# A minibinder on the sheet face of a Gnk2-homologous domain

The binder covers a β-sheet face and its bordering loops on a Gnk2-homologous domain-containing protein from Pentapetalae. Aromatic and aliphatic side chains line this surface, with polar groups and exposed backbone around the rim. All structures and effects on binding described here are a model's predictions, presumably reasonable but not measured.

Target sequence, possibly one domain of a longer protein: MISSVTCQPNYNSRICLRSSNNTSKTKYKANLNTLLTSLSSKSALYSFYNDSFNGIFSLYLCRGDLTIDQCQNCVVNASQGIRQRCPSDERAIIWYEQCMLRYSDTNFFGLEQTDIKIFMWNVENNTSPNDPDVNTLALM

Starting binder, 88 residues: QSKATLMLARDGKALALRLENSIKIFTGKAVRVEKLGDSDRYRVRAGSYEFLLEKDPDSNGYIATPLKSPDPNLESFPMPNLDFSLKQ

Predicted complex (target, then binder):
């Protein structure tokens, strides 16, 4: 029996989607960091939350059987992980077994998101996050 | 699709459906969860999809069976556990 150990969430995959729009990356990254920090705070209260800040839209969703602490642990890790794995991308999705997190420069709330194509990767998902052709094609 | 799954928020207000080549996210009014009688079964509507969720006797999760789907090839698939007794 493993008790008292706070396990890292189980990473599954991510999609990094670089926009061809000419936007300031430095300001975008700062605004994204602010938004994701705010969402990490919300995960101490809610298993799902969406919010926006300065033209960035983001949401997270935790599994329905997680405690509040497990959800927050996953969202905090996802917030760090998505920025590490998609460092220069205006749209991204990261998926853990315990939760998912998405951000975008376009409003996707309340829409059926049928146009995003992904490849499902296993535990050896070591695809370069800086391959713009692969990431750009996922937007198409 | 043998690789499909879904994740449903504890309050039933958001659902992420992961398919082989796409992710679909439904929020708010696009998601409706209905408990079916006294059994551990749920009907979930998410956009154009509708699923029957039944507890999987062989695992700590549920089996989702498409009742309506824009994808005619979508078959039943396993999904993570749910606990609607936990309050929001």
């Amino acid at each position: 029996m493993i008790s008292s150990v706070t396990c890292q969430p189980n990473y599954n995959s991510r999609i990094c989607l670089r926009s061809s729009n000419n936007t300031s990356k430095t300001k975008y990254k700062a605004n994204l960091n602010t938004l994701l920090t705010s969402l990490s705070s919300k995960s101490a209260l809610y298993s799902f939350y969406n919010d926006s800040f300065n033209g960035i839209f983001s949401l997270y969703l935790c599994r329905g059987d997680l405690t509040i602490d497990q959800c927050q642990n996953c969202v905090v890790n996802a917030s760090q992980g998505i920025r590490q794995r998609c460092p220069s991308d205006e749209r991204a999705i990261i998926w853990y077994e315990q939760c998912m997190l998405r951000y975008s420069d376009t409003n996707f709330f309340g829409l059926e998101q049928t146009d995003i194509k992904i490849f499902m990767w296993n535990v050896e998902n070591n695809t370069s996050p800086n391959d713009p052709d692969v990431n750009t094609l996922a937007l198409m | 699709q043998s690789k499909a799954t879904l994740m449903l928020a504890r309050d039933g207000k958001a659902l992420a459906l992961r398919l082989e080549n796409s992710i679909k996210i439904f929020t708010g009014k696009a998601v409706r969860v209905e408990k079916l009688g006294d059994s551990d079964r749920y009907r979930v509507r998410a956009g154009s999809y509708e699923f029957l969720l039944e507890k999987d006797p062989d695992s700590n999760g549920y089996i989702a069976t498409p009742l309506k789907s824009p994808d005619p090839n979508l078959e039943s698939f396993p999904m993570p556990n749910l606990d609607f007794s936990l309050k929001q």

Each candidate is built on the best design so far, called the current lead, and is compared with it. Every change is made in the binder.

## The strands facing the sheet

The first candidate, I25T in strand 3, is predicted to improve binding. The original isoleucine rests against target L59 and M100. Threonine keeps that packing and adds a hydrogen bond to target R102, probably because its branched shape offers both a methyl group to the nonpolar surface and a hydroxyl to the arginine. Elsewhere, binder A16 gains contact with target M100 and binder I23 with target I15, while binder R10 gains a hydrogen bond to the backbone of target G64. Binder D83 stops packing against target D65. This candidate becomes the current lead.

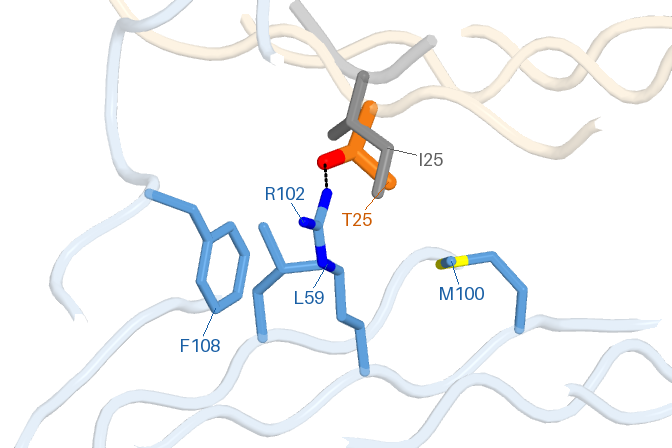
I25T beside target L59, M100, R102 and F108, with the old side chain in gray, the new one in orange and target residues in blue. These views use one predicted model apiece and draw its polar contacts as dashes; a bond that most other predictions lack is treated as absent in the text.

With R18T, in strand 2, the modelled interaction gets much weaker. The arginine hydrogen-bonds to target N12 and lies against target W95, whereas the variant has no reliably placed complex. Threonine is probably too short both to cover the indole ring and to reach the asparagine. R18 stays.

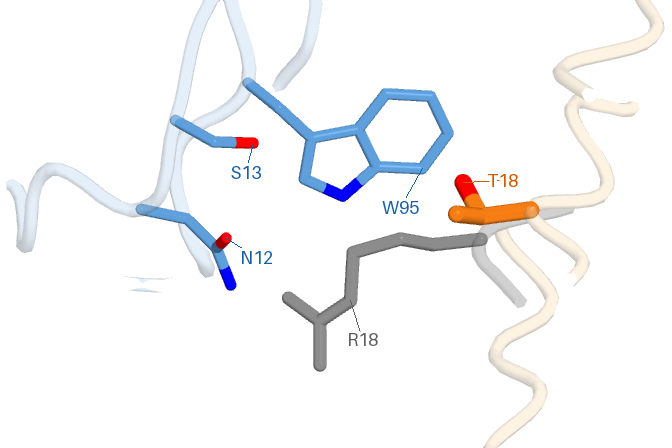
R18T with target N12, S13 and W95.

## The loop after strand 1

R10W is predicted to impair binding severely. In the current lead, R10 sits against target G64 and donates hydrogen bonds to the backbone of target G64 and L66. With tryptophan, the model cannot settle on a binding position. A broad, rigid ring may fit poorly where a flexible arginine follows the target's main chain, and the change is dropped.

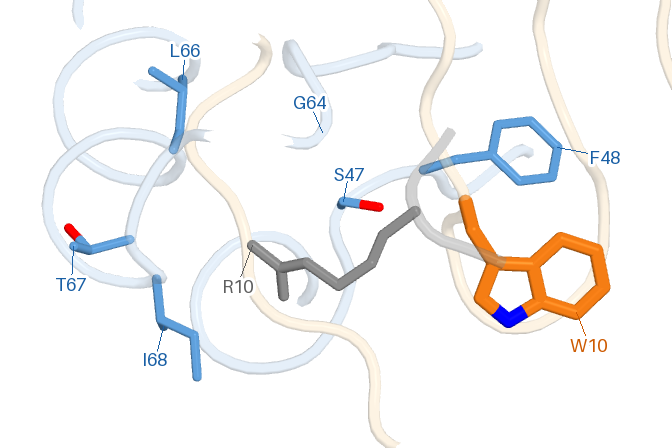
R10W laid onto the lead's pose, near target S47, F48, G64 and L66.

## Strand 3 and the outlying positions

F26N, in strand 3, makes the modelled interaction far weaker. The phenylalanine only grazes target E112, yet the asparagine variant cannot be docked with confidence. So light a contact does not explain the loss. The ring may instead support the binder's own fold, and it is retained.

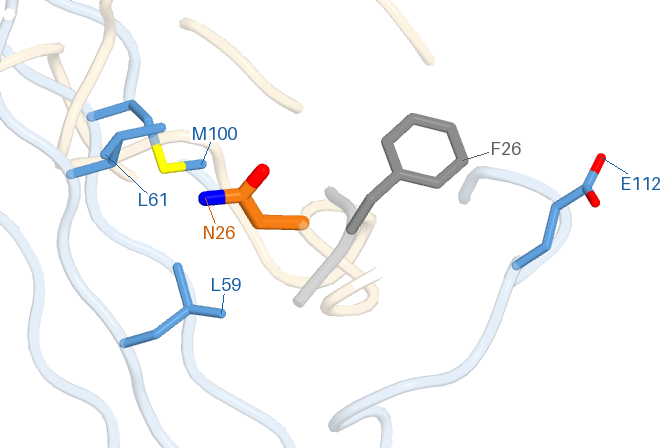
F26N laid onto the lead's pose, with target L59, L61, M100 and E112.

The paired changes E50V/L82P leave predicted binding essentially unchanged. Position 50, in strand 6, has no lasting contact with the target as either glutamate or valine. At loop position 82, a glancing contact with target D65 gives way to an equally light one with G64. The pair appears to be tolerated but is not carried forward.

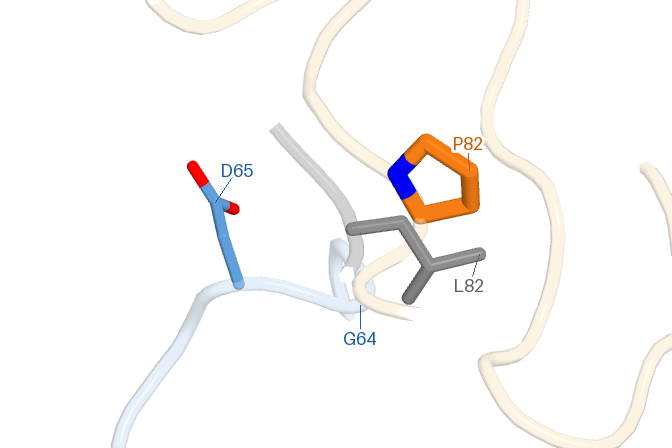
L82P beside target G64 and D65.

For I23M/F26Q, both in strand 3, the prediction is a large loss of binding. Binder I23 normally nestles against target I15, I93 and W95, while F26 skims target E112. The variant has no dependable pose. Methionine alters the shape of a hydrophobic contact and glutamine removes the ring already lost in F26N, so either could be responsible. Neither is kept.

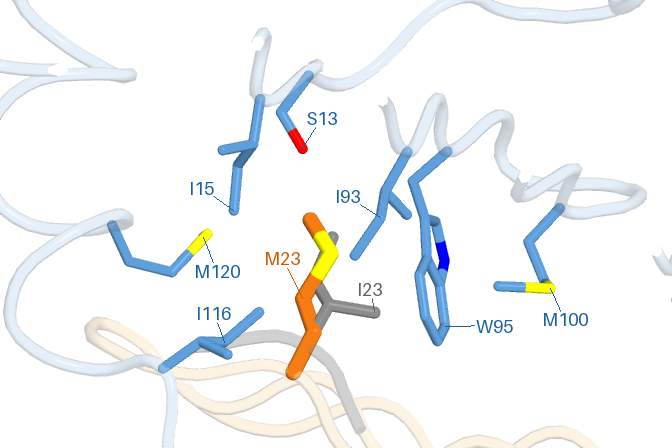
I23M among target I15, I93, W95 and M100.

On its own, I23H is predicted to impair binding sharply. The model no longer places the binder with any certainty. A flat, polar imidazole is probably a poor substitute for a branched hydrocarbon against target I15, I93 and W95, so isoleucine remains.

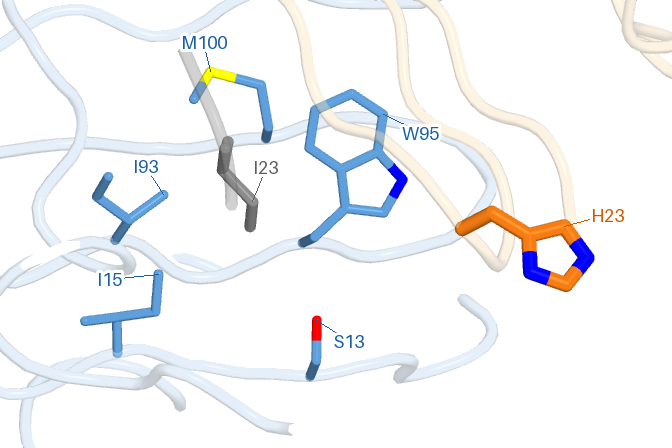
I23H laid onto the lead's pose, with target S13, I15, I93, W95 and M100.

## Along strands 2 and 3

The modelled interaction weakens greatly with L15I/L17F in strand 2. Before and after, position 15 just brushes target L61 and position 17 just brushes target W95, so these contacts offer no explanation. Altered branching or added bulk could disturb packing within the binder, but the effects of the two changes cannot be separated. Both leucines stay.

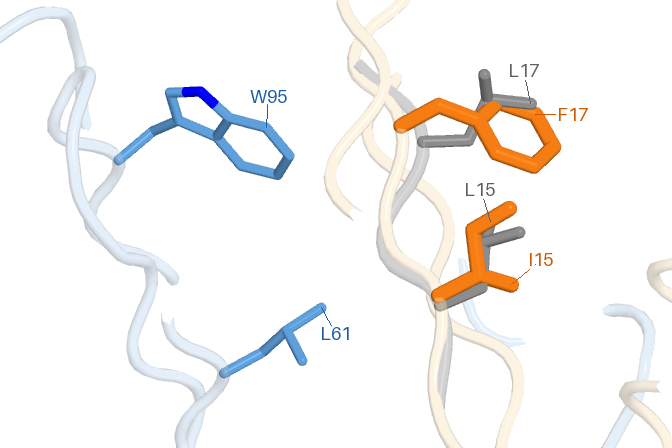
L15I/L17F with target L61 and W95.

K24L, in strand 3, makes no appreciable difference to predicted binding. Leucine lies against target D115 as lysine does, which suggests that the positive charge contributes little here. Binder D83 gains packing on target D65 and a main-chain hydrogen bond with target G64, and binder Q88 meets target L45. Binder R10 loses its hydrogen bond to G64. These rearrangements bring no net benefit, and the current lead stands.

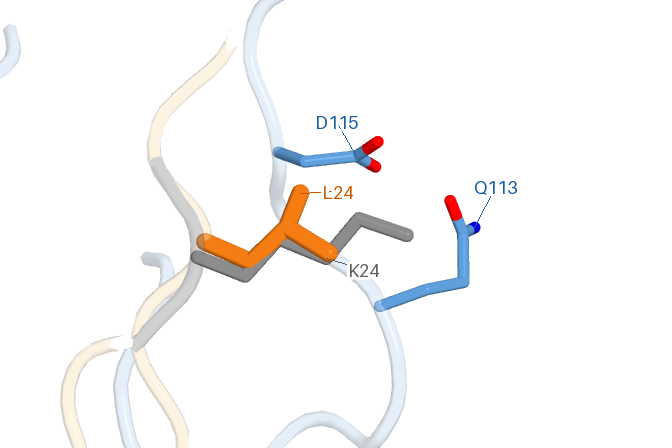
K24L beside target Q113 and D115.

Combining I23L in strand 3 with G47D in a loop is predicted to impair binding heavily. The lead has I23 against target I15, I93 and W95, and G47 only just in reach of target E112. The variant yields no trustworthy arrangement. Leucine branches differently from isoleucine, while aspartate restricts a flexible backbone and brings negative charge near a glutamate. Either might matter, and the pair is discarded.

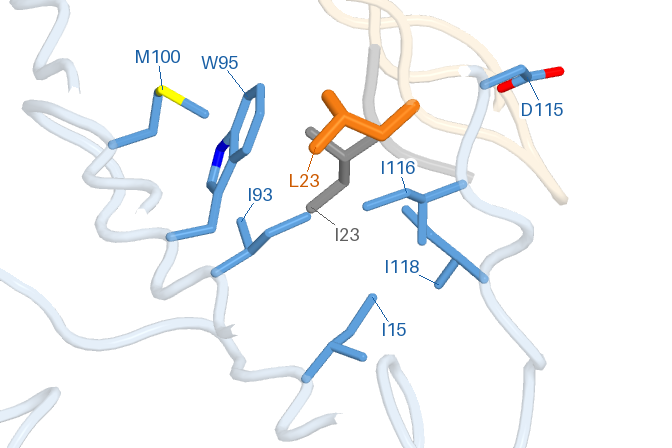
I23L with target I15, I93, W95, M100 and I118.

T25K returns to an earlier site in strand 3 and gives a much weaker modelled interaction. Threonine touches target L59 and M100 and hydrogen-bonds to target R102, but lysine leaves the binder's position unresolved. Its long chain would carry a positive charge toward both nonpolar side chains and an arginine. Since isoleucine is also accommodated, the site seems to prefer a compact, uncharged, β-branched residue. T25 is kept.

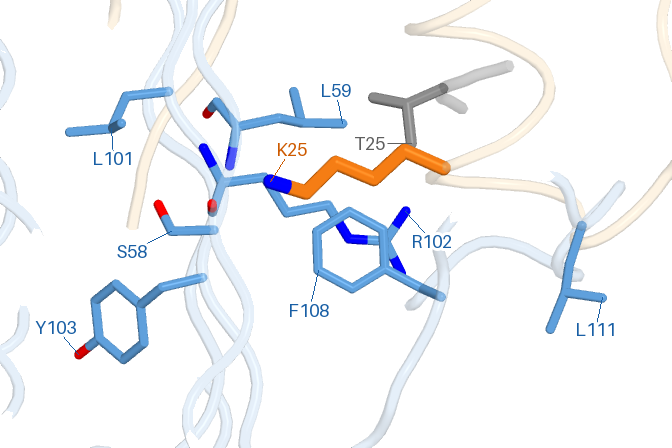
T25K laid onto the lead's pose, near target L59, R102, Y103 and F108.

## Strand 1 and the hydrophobic face

A steep fall in predicted binding follows L8Q, in strand 1. The leucine makes only marginal contact with target L61, C62 and G64, yet glutamine leaves no well-defined complex. The contacts say little about why. A polar amide may unsettle the binder's own hydrophobic packing, and the change is set aside.

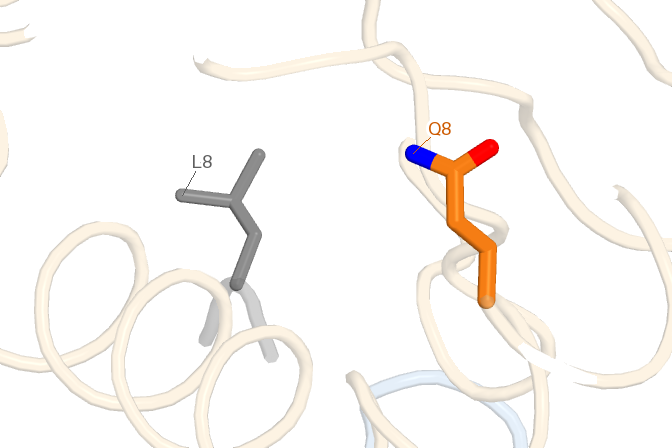
L8Q laid onto the lead's pose, with no target residue close enough to be drawn.

I23T, back in strand 3, is predicted to impair binding drastically, and the binder has no secure placement. Threonine preserves β-branching but is smaller and more polar than the isoleucine that covers target I15, I93 and W95. Together with I23H, this suggests that the patch needs a well-fitted nonpolar side chain. The exchange that helps at position 25 does not transfer here, and I23 stays.

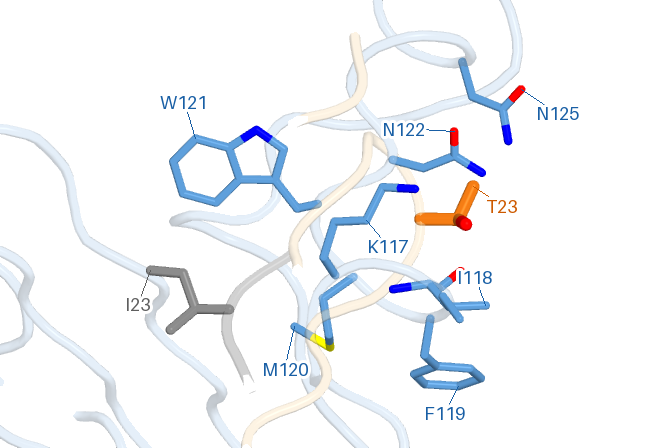
I23T laid onto the lead's pose, with target K117, I118, F119, M120 and W121.

## The contact with target R63

Under P80Y, in a loop near the binder's C-terminus, the modelled interaction becomes far weaker. Proline sits against target R63, whereas the tyrosine variant finds no convincing pose. Aromatic rings can stack on arginine, but here the added bulk or the loss of proline's backbone constraint probably outweighs that possibility. Proline is retained.

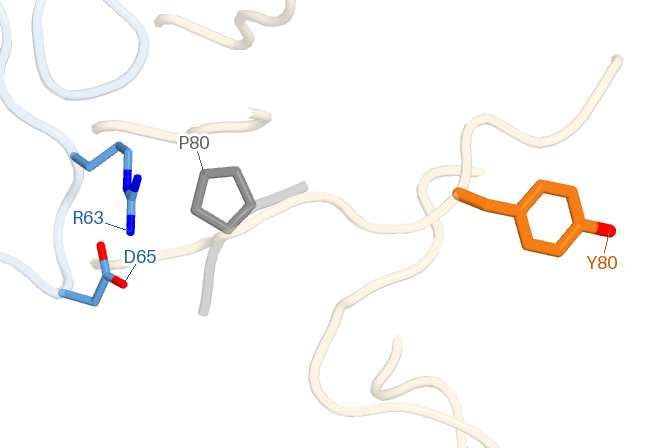
P80Y laid onto the lead's pose, beside target R63 and D65.

## Strand 2 and the adjoining loop

L15G, in strand 2, is predicted to impair binding substantially. Both leucine and glycine make only faint contact with target L61, but the binder shifts, and its T25 comes away from target L59 and M100. Glycine favors strands poorly and removes the side chain altogether, so it may loosen the scaffold that positions T25. The current lead is unchanged.

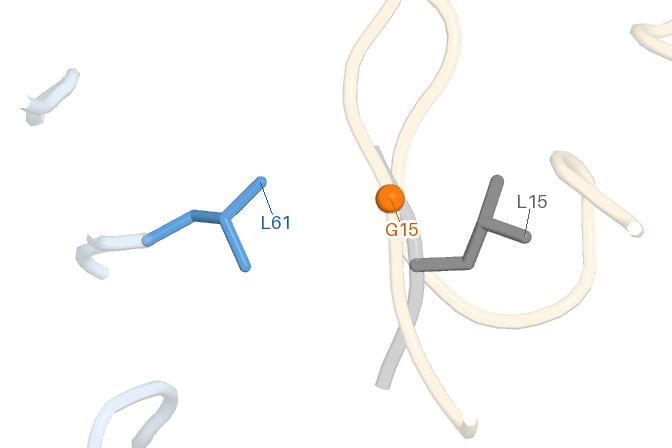
L15G beside target L61.

At the neighboring position, A14L weakens the modelled interaction by a wide margin. Alanine fits against target F48, while leucine reaches target L59 and L61 instead. Binder A9 and D11 now meet F48, but binder M7 loses target Q98, T25 loses L59 and T27 loses F48. The larger side chain seems to wedge apart surfaces that alanine lets close, so it is not adopted.

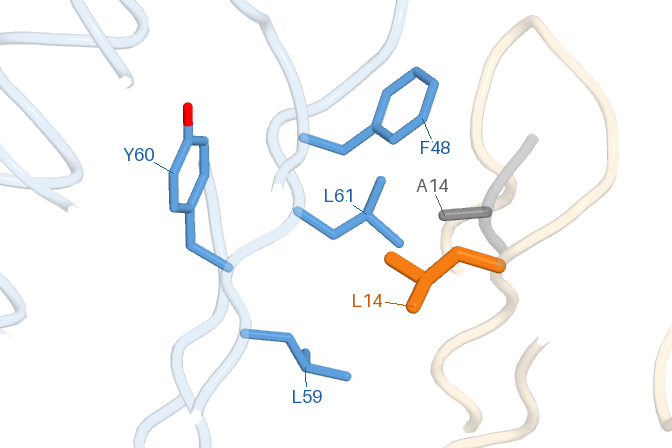
A14L with target F48, L59, Y60 and L61.

R10Y, in the loop before strand 2, also lowers predicted binding greatly. Tyrosine packs against target S47 and G64, and binder D83 regains contact with target D65, but the arginine's hydrogen bonds to the backbone of G64 and L66 disappear. As with tryptophan, a rigid aromatic ring appears to suit this rim less well than a flexible, charged chain. R10 remains.

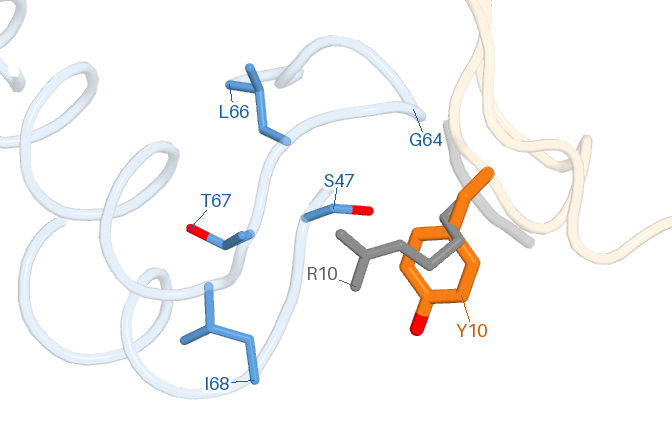
R10Y near target S47, G64, L66, T67 and I68.

## The loop beside target G64 and D65

With L82P/S85D, the modelled interaction gets much stronger. Position 82 again trades a light touch on target D65 for one on G64, and position 85 has no persistent target contact as serine or aspartate. Binder N81 gains a main-chain hydrogen bond with target D65, while binder R10 loses its hydrogen bonds to G64 and L66, which therefore seem dispensable in this setting. The changes may shape the loop so that N81 pairs with the target. L82P has no net effect alongside E50V, and neither change is tested alone, so the gain belongs to the pair. Both are carried forward.

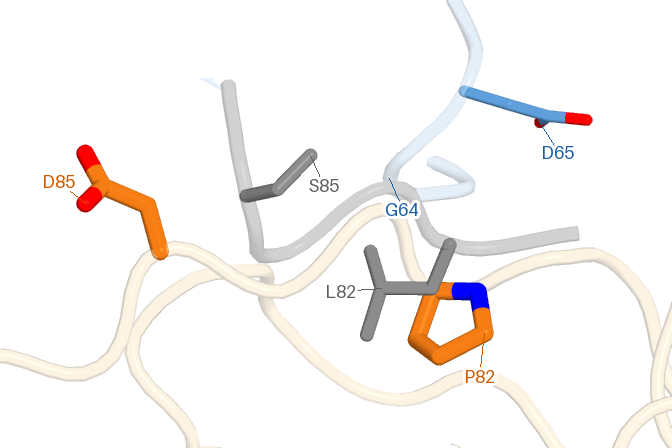
L82P/S85D with target G64 and D65.

## What this target favors

The best design overall carries I25T/L82P/S85D. Its interface is modelled with confidence, and it is predicted to bind far better than the starting design.

Final binder sequence: QSKATLMLARDGKALALRLENSIKTFTGKAVRVEKLGDSDRYRVRAGSYEFLLEKDPDSNGYIATPLKSPDPNLESFPMPNPDFDLKQ

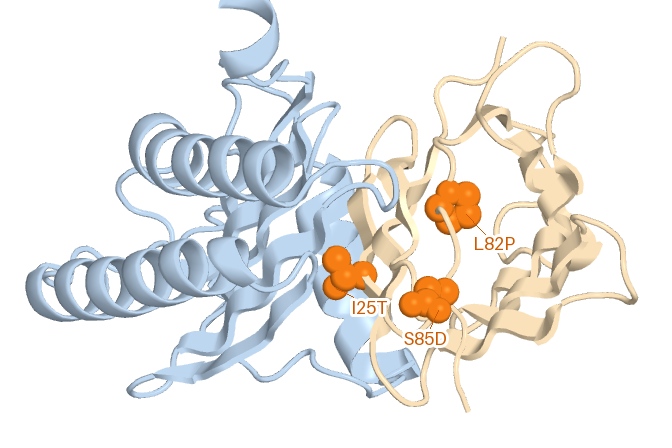
The whole final complex, with the target in pale blue, the binder in pale orange and the side chains that differ from the start as orange spheres.

The predictions favor close nonpolar packing across the target's sheet. Binder T5, M7, A16, R18 and I23 gather around target W95, with M7 also reaching L61, R63, Q98 and C99. Isoleucine is preferred at position 23, against target I15 and I93, and a small alanine at position 14, against F48. At position 25, threonine combines packing on L59 and M100 with a hydrogen bond to R102.

Around the rim, the models favor polar groups with suitable reach. Binder R18 hydrogen-bonds to target N12 and, in the final design, forms a salt bridge with E97. Binder T27 packs on target F48 and bonds to the backbone of G110, while binder S48 bonds to E112. Along the target's loop, binder R10 rests on G64, P80 lies against R63 and N81 pairs with the backbone of D65, with P82 and D85 favored together nearby.

The predictions argue against aromatic rings at binder positions 10 and 80, extra bulk at 14, a short side chain at 18, polar residues at 23 and lysine at 25. They also favor keeping the large hydrophobic residues L8, L15 and F26, which scarcely meet the target but may hold the binding face in shape.